The target is a DUF3509 domain-containing protein from Pseudomonadaceae.

Target sequence: MTTPITRNTAMRLASEAFVPYGCKVRSHEADDSFSLTVHDLQGQVVLSIENIQSTQYANPLRLAGVIGQARADLQRQGRNLDPWAMPFIPDPEVLPEAPPVY

Starting minibinder sequence: SDYEAMERYMQELVAGILRRFKVKTWDELMDAFDKKRGEIVELFSEMGEPLTAQDVDNLRRMLEAMSPAQRKRFFRGAQRIARQ

Predicted starting complex, target first:
Amino acid sequence: MTTPITRNTAMRLASEAFVPYGCKVRSHEADDSFSLTVHDLQGQVVLSIENIQSTQYANPLRLAGVIGQARADLQRQGRNLDPWAMPFIPDPEVLPEAPPVY
Amino acid sequence: SDYEAMERYMQELVAGILRRFKVKTWDELMDAFDKKRGEIVELFSEMGEPLTAQDVDNLRRMLEAMSPAQRKRFFRGAQRIARQ
């Protein structure tokens, strides 16, 4: 069973997971990893995760876990995040239901 | 697409649960996560996917996040795989 998520896809998913905060993602070709930083409205870094490797991002369960933990860390700081869920079903009948909060 | 690959990956894991524990409904699937978590970890390792208990918890949360329409589509797909 092959793990399905490419680095570019994982970076895109992660960049969308921290609304309304800004998120920047950076790839590192040498070891097939990426990093992310989350910024407040003043541009202050409020969270940073380095060196997310393919063993973490290529598996949907683990990527969801990394992002979920990051969201939980921000929420413990008292920061409000928009709802987010790991998107894995391309359902054209989009229901306006809130995903679980992390 | 990456979404189709993610859905298939998740459906194969769930199909394993359906086969091993004779799960027939969504409610029975959720009950299996609650009562057989450690057995699910062992099952995944036997399938060549050495996932942790935390990975199993993440799977459960992803499944719970789905809408009723998504659950029906996903479960039907997992059942199809389980019959193979």
């Amino acid at each position: 069973m092959t793990t399905p998520i490419t680095r570019n896809t994982a970076m895109r998913l992660a960049s969308e997971a921290f609304v309304p905060y800004g998120c920047k993602v950076r790839s590192h070709e040498a070891d097939d990893s990426f990093s992310l930083t989350v910024h407040d409205l003043q541009g202050q870094v409020v969270l940073s995760i380095e060196n997310i490797q393919s063993t973490q991002y290529a598996n949907p369960l683990r990527l969801a876990g990394v992002i979920g933990q990051a969201r939980a860390d921000l929420q413990r700081q008292g920061r409000n995040l928009d709802p987010w869920a790991m998107p894995f079903i391309p359902d054209p009948e989009v229901l306006p239901e809130a995903p679980p909060v992390y | 697409s990456d979404y189709e690959a993610m859905e298939r990956y998740m459906q194969e894991l769930v199909a394993g649960i359906l086969r091993r524990f004779k799960v027939k409904t969504w409610d029975e699937l959720m009950d299996a996560f609650d009562k057989k978590r450690g057995e699910i970890v062992e099952l995944f390792s036997e399938m060549g996917e050495p996932l942790t208990a935390q990975d199993v918890d993440n799977l459960r949360r992803m499944l719970e996040a789905m809408s009723p329409a998504q659950r029906k589509r996903f479960f039907r797909g997992a059942q199809r795989i389980a019959r193979q």

Every structure and every change in binding described here is a computed prediction, and none has been measured.

The pair M10F and N58S, compared with the starting design, is predicted to reduce affinity sharply. In the binder's helix 1, M10 touches target F88, and phenylalanine also reaches P60 and L61. In helix 3, serine loses the hydrogen bond from N58 to the target's L61 backbone. Binder M62 also loses target P60, so either crowding or the missing bond could be responsible. Neither replacement is kept.

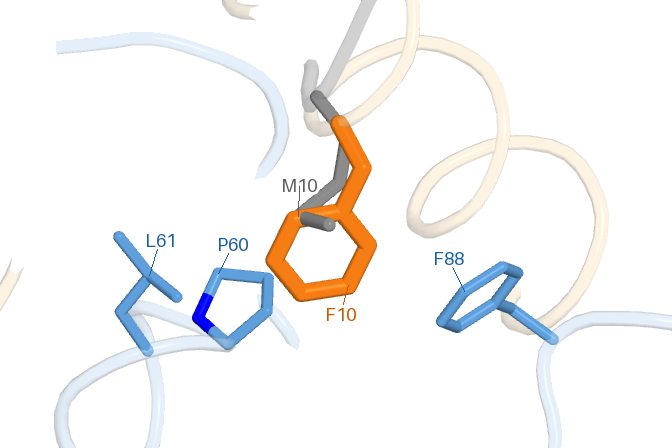
M10F beside target P60, L61 and F88, with the old side chain gray, the new one orange and target residues blue. Dashes in these pictures mark polar contacts in a single prediction; the description keeps to bonds found in a majority of the models.

D2T with M6L leaves a much weaker predicted binder. Binder D2 hydrogen-bonds to target T9, whereas threonine only grazes target T3. Binder M6 lies against target I5, P60 and F88, and the branched leucine retains only P60. The binder shifts on the target, and the two helix 1 replacements, whose effects cannot be separated, are dropped.

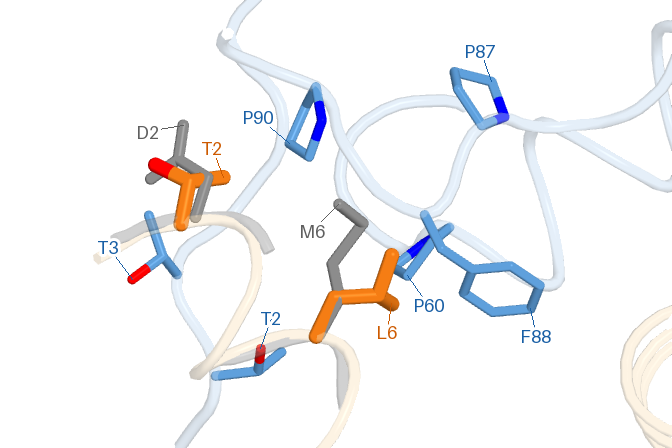
M6L and D2T near target T3, P60 and F88, with the old binder superimposed on the new pose.

With E49Q, the binder is expected to bind more tightly. This loop residue already rests against target M1, and glutamine keeps that contact while adding a hydrogen bond to the M1 backbone. An amide can donate a hydrogen bond where a carboxylate of similar size cannot, which plausibly explains the gain. This variant becomes the running best.

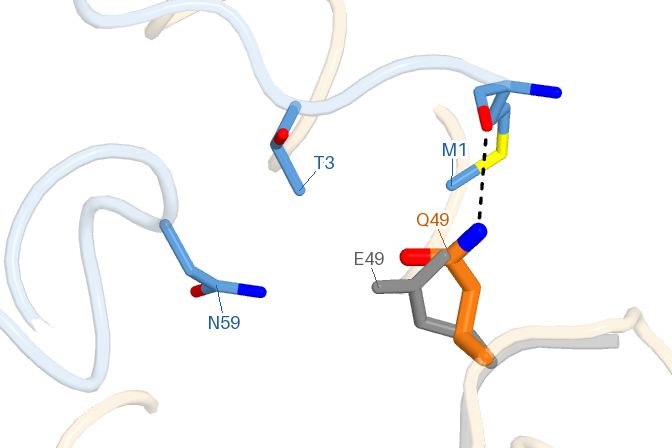
E49Q with target M1, T3 and N59.

For M6A with M62R, the computed verdict is strongly unfavorable. No reliable bound arrangement emerges, so only the old contacts can be read. Binder M6 touches target I5 and P60, while M62 in helix 3 covers target P60, L61, A64, M86 and F88. Shrinking one methionine and putting a charge in place of the other probably undermines this nonpolar packing. Both are retained as methionine.

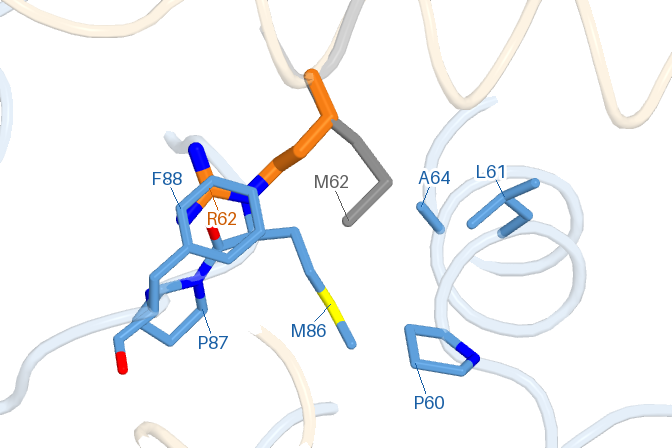
M62R, superimposed on the earlier pose, among target P60, L61, A64, M86 and F88.

The modelled effect of M6G is to weaken binding. Glycine has no side chain to lay against target I5 and P60, and it only skims P4 and P60. It may also loosen helix 1. Binder D2 picks up hydrogen bonds to target T6, but these apparently do not compensate, and the running best stands.

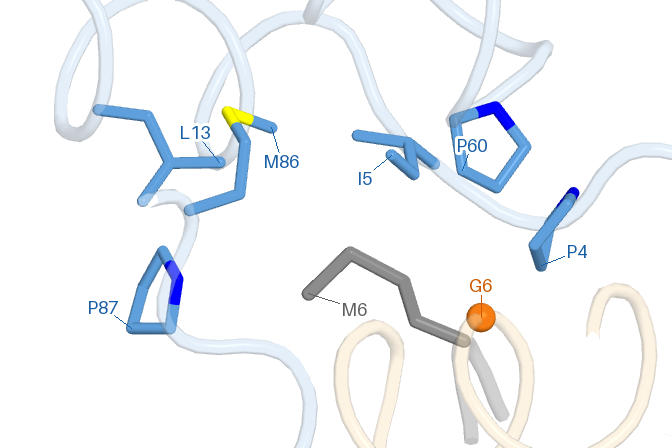
M6G with target P4, I5, L13 and P60.

T52S, S67R and G77A, compared with the running best, are predicted to enhance affinity. None of the new residues holds a steady target contact, and loop position 67 gives up one with target E97. Elsewhere, binder E7 gains a backbone-to-backbone hydrogen bond with target F88 and contact with P90, while binder M10 reaches target L61. Alanine may steady helix 4, but no replacement can be credited individually. All three are carried forward.

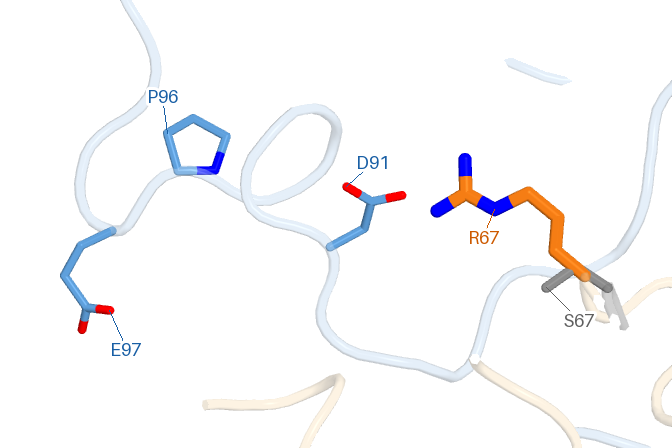
S67R near target D91, P96 and E97.

R37K with Q54G leaves a stronger predicted binder. These positions, in helices 2 and 3, have no lasting contact with the target before or after, and binder Y3 loses a contact with target L13. The contacts do not explain the improvement. Both replacements join the running best.

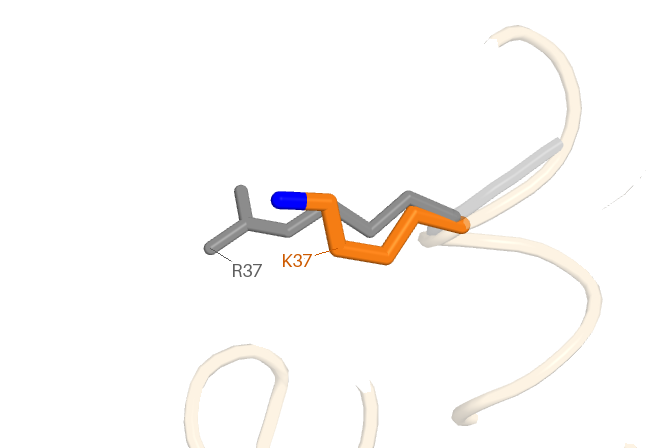
R37K, with no target residue close enough to be drawn.

With E7D, E12F and F74T, the binder is expected to bind far less tightly. Aspartate at position 7 loses the backbone bond to target F88 and the contact with P90, and threonine in helix 4 no longer reaches F88. Position 12 still touches target M1. The binder shifts and its Y3 leaves target F88 and P90, suggesting that the grip on this target loop suffers. The variant is set aside.

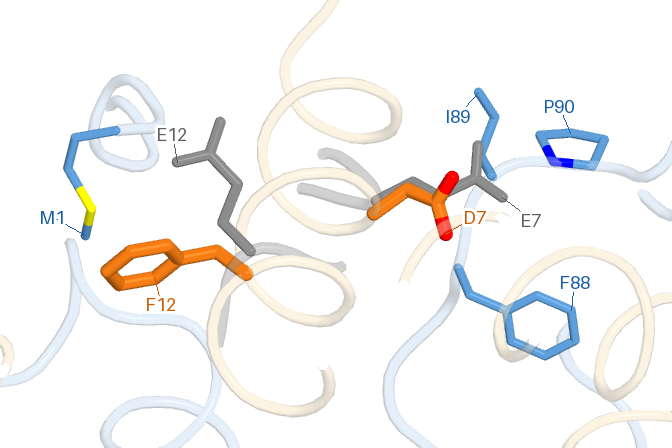
E7D and E12F with target M1, F88, I89 and P90.

For F74Y alone, the predicted verdict is strongly unfavorable. Binder F74 sits against target F88, but tyrosine makes no steady contact. Binder Y3 also loses target F88 and P90, and binder D2 loses the salt bridge it makes with target R12 in the running best. The added hydroxyl probably fits poorly in a close nonpolar space, so phenylalanine stays.

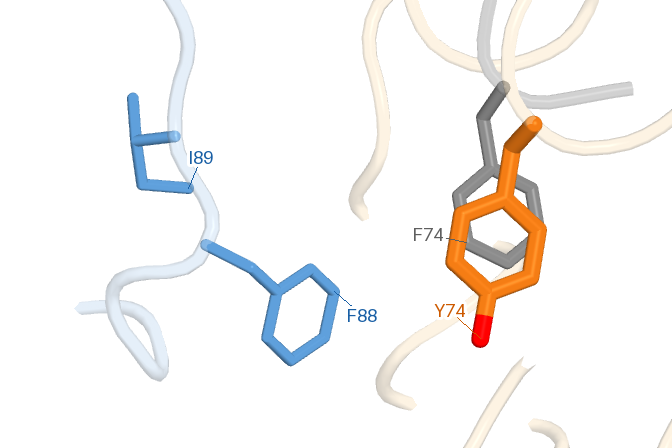
F74Y beside target F88 and I89.

What Y9R does to predicted binding is weaken it greatly. In helix 1, Y9 lies across target M1, P4, N59 and P60 and hydrogen-bonds to N59, linking two separate stretches of the target. With arginine, the binder cannot be placed with confidence. A flexible, charged chain seems a poor substitute for the flat ring, and tyrosine is retained.

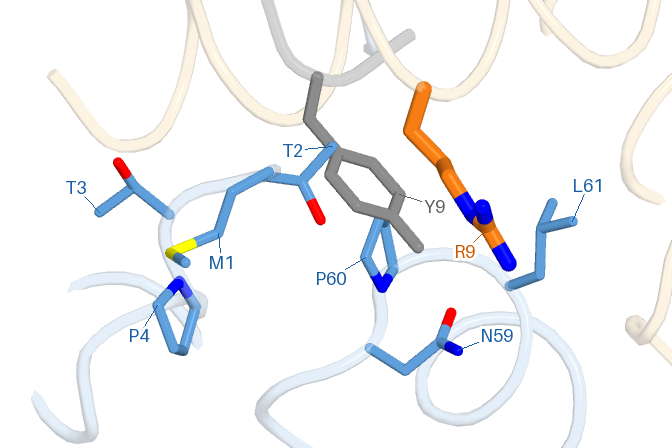
Y9R among target M1, P4, N59 and P60.

Q49Y, D55E and Q70M, compared with the running best, are predicted to reduce affinity substantially. Tyrosine still touches target M1 but forfeits the hydrogen bond to its backbone. Glutamate preserves the salt bridge from position 55 to target R62, and methionine in helix 4 extends from target I89 to D91 and P92. The lost bond may outweigh that added packing, as may the loss of binder D2's salt bridge to target R12. None is kept.

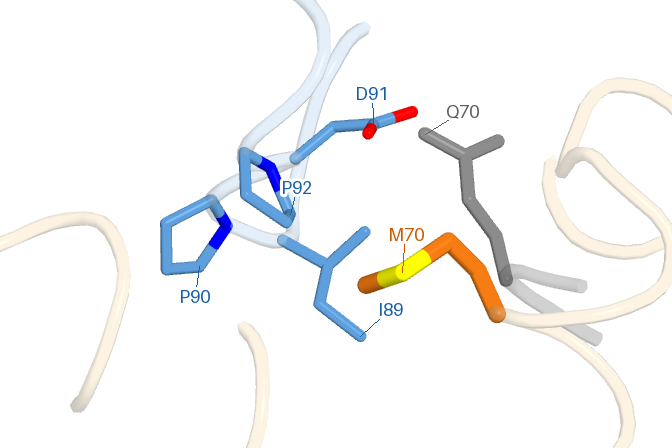
Q70M with target I89, P90, D91 and P92.

Y9I, P50Q and M62V together leave a far weaker binder in the prediction, with no dependable bound structure. The variant removes both the ring against target P4 and P60 and the long methionine spanning target L61 and F88. Short, branched side chains probably cannot cover those surfaces. Binder P50, whose backbone hydrogen-bonds to target R62, may also help shape its loop. The running best is unchanged.

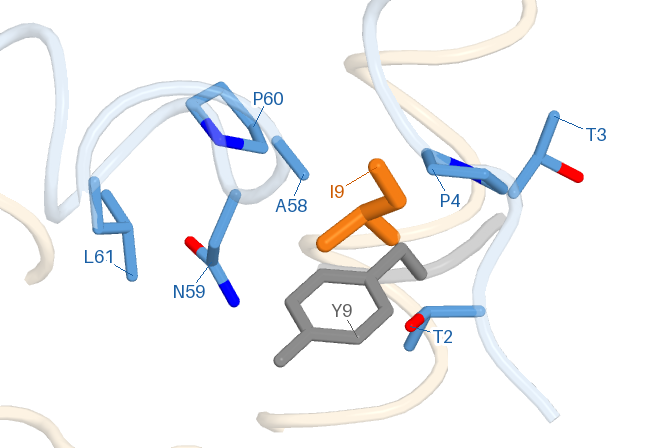
Y9I with target P4, N59, P60 and L61.

With D2F, the binder is expected to bind much less tightly. Near the start of helix 1, D2 hydrogen-bonds to target T9 and pairs with the positive charge of R12. Phenylalanine can do neither, and the binder's position becomes uncertain. This site appears to suit a small acidic group, so aspartate remains.

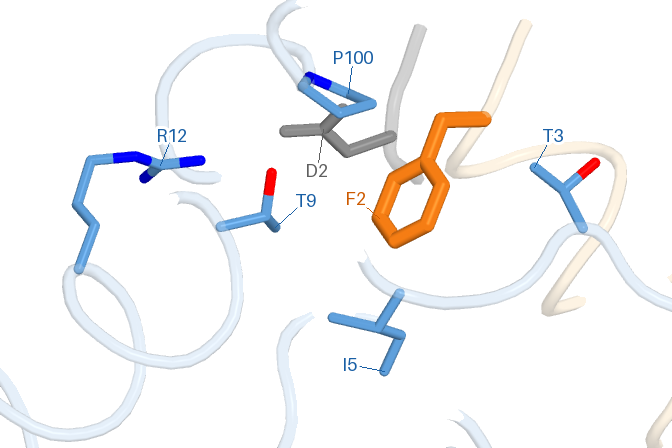
D2F near target I5, T9 and R12.

For Y3G with P50Y, the modelled verdict is heavily unfavorable. Binder Y3 lies along target P87, F88, I89 and P90, whereas glycine merely brushes I89. Binder E7 also loses its backbone bond to target F88. Position 50 keeps its own backbone bond to target R62, which points toward the missing Y3 ring as the cause without isolating it. Both replacements are discarded.

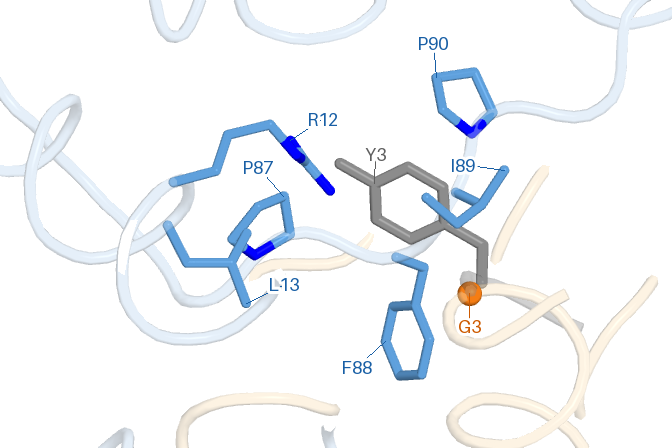
Y3G alongside target P87, F88, I89 and P90.

The computed effect of Y9K with R67Q is to weaken binding severely, and no credible complex results. Binder R67 only grazes target D91, so the likelier cause is the loss of Y9 from target M1, P4, N59 and P60. That reading agrees with the result for arginine at position 9. Neither replacement goes forward.

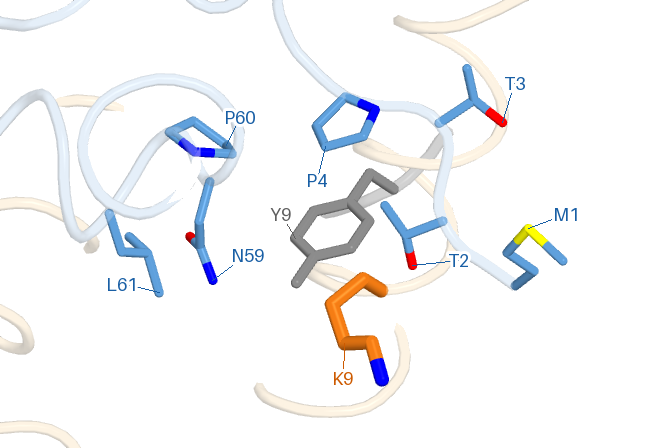
Y9K with target M1, P4, N59 and P60.

Y3H, D55W and M66H, compared with the running best, are predicted to reduce affinity greatly. The new contacts cannot be trusted, but each old residue has a role. Binder Y3 covers target P87 through P90, binder D55 pairs with target R62, and binder M66 touches target F88 and I89 from a loop. Removing the charge pair while making two packing residues more polar probably suits neither surface. The variant is dropped.

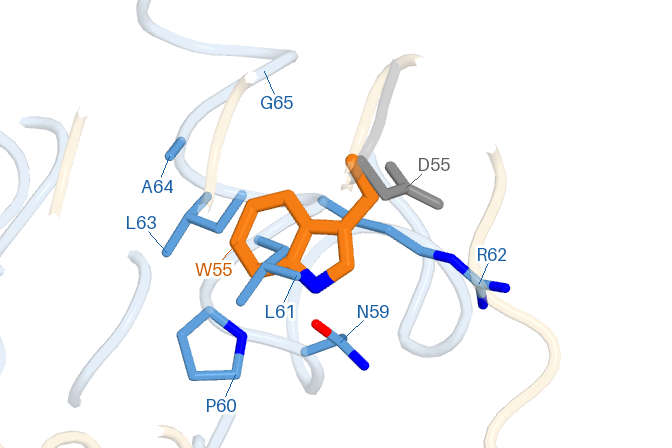
D55W, superimposed on the earlier pose, near target L61, R62 and G65.

L63H leaves a much weaker predicted binder. This helix 3 position has only a glancing contact with target F88 as either residue, yet binder Y3 loses target F88 and I89, and binder D2 loses its salt bridge to target R12. Leucine may support the binder's own core, with polar histidine disturbing the interface indirectly. Leucine stays.

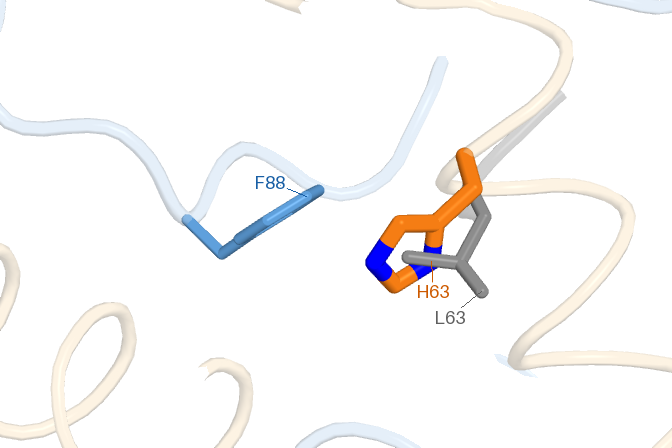
L63H beside target F88.

With D55P, L59M and F74Y, the binder is expected to bind far less tightly. Positions 55 and 59 both still touch target L61, but proline removes the salt bridge to R62 and may strain helix 3. Tyrosine again loses target F88. Since F74Y is very costly alone, the variant says little about the other two replacements, and none is adopted.

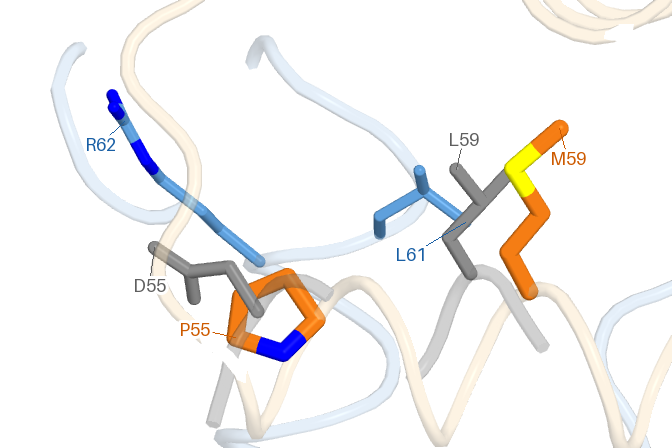
D55P and L59M with target L61 and R62.

For Y9A, Q70F and R73W, the predicted verdict is strongly unfavorable, with no well-defined binding position. In the running best, binder Q70 touches target I89 and binder R73 has no steady contact. Alanine strips away the ring lying on target M1, P4, N59 and P60, a likely cause, although two bulky aromatics in helix 4 may contribute. The running best stands.

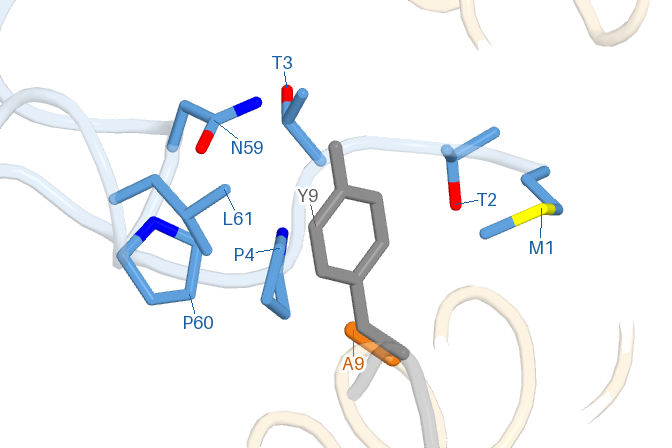
Y9A, superimposed on the earlier pose, among target M1, P4, N59 and P60.

The best design overall carries R37K, E49Q, T52S, Q54G, S67R and G77A. It is predicted to bind far better than the starting design, and its interface is modelled with confidence.

Final sequence: SDYEAMERYMQELVAGILRRFKVKTWDELMDAFDKKKGEIVELFSEMGQPLSAGDVDNLRRMLEAMRPAQRKRFFRAAQRIARQ

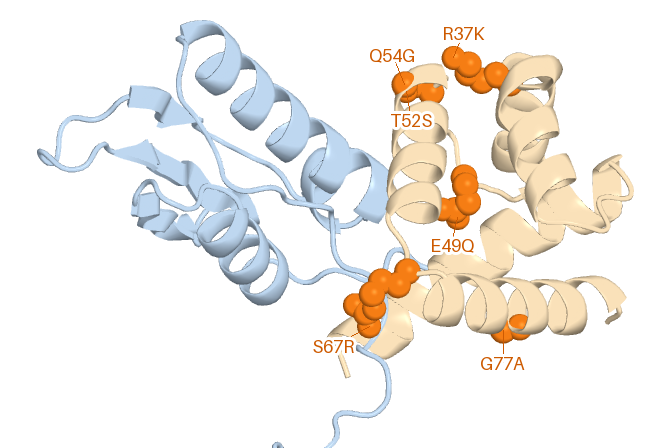
The final complex, with the target pale blue, the binder pale orange and side chains that differ from the start as orange spheres.

The predictions favor a binder that covers target P60, L61 and F88 with closely fitting nonpolar side chains. Binder M6, M10, L59, M62, M66 and F74 supply that surface. Single replacements support methionine at 6, phenylalanine at 74 and a leucine just off the interface at 63, while the evidence for the others comes from contacts and combined replacements. Two binder tyrosines extend the surface: Y9 joins the target's N-terminal segment to its N59 and P60, and Y3 follows the target loop from P87 to P90.

Around that center, the predictions favor matched polar partners. These are aspartate at binder position 2 for target T9 and R12, and glutamine at 49 for the target's M1 backbone, the only gain traced to a single replacement. With less direct support, they also favor keeping binder D55 against target R62, binder N58 against the target's L61 backbone, and the backbone bond from binder E7 to target F88.

The changes to avoid are removing either tyrosine ring, shortening the central methionines, putting polar groups at binder positions 62, 63 or 74, and exchanging the acid at position 2 for an aromatic. Additional packing contacts do not by themselves bring better predicted binding. The computed gains come from leaving the nonpolar center intact while adjusting its rim and positions with little or no target contact.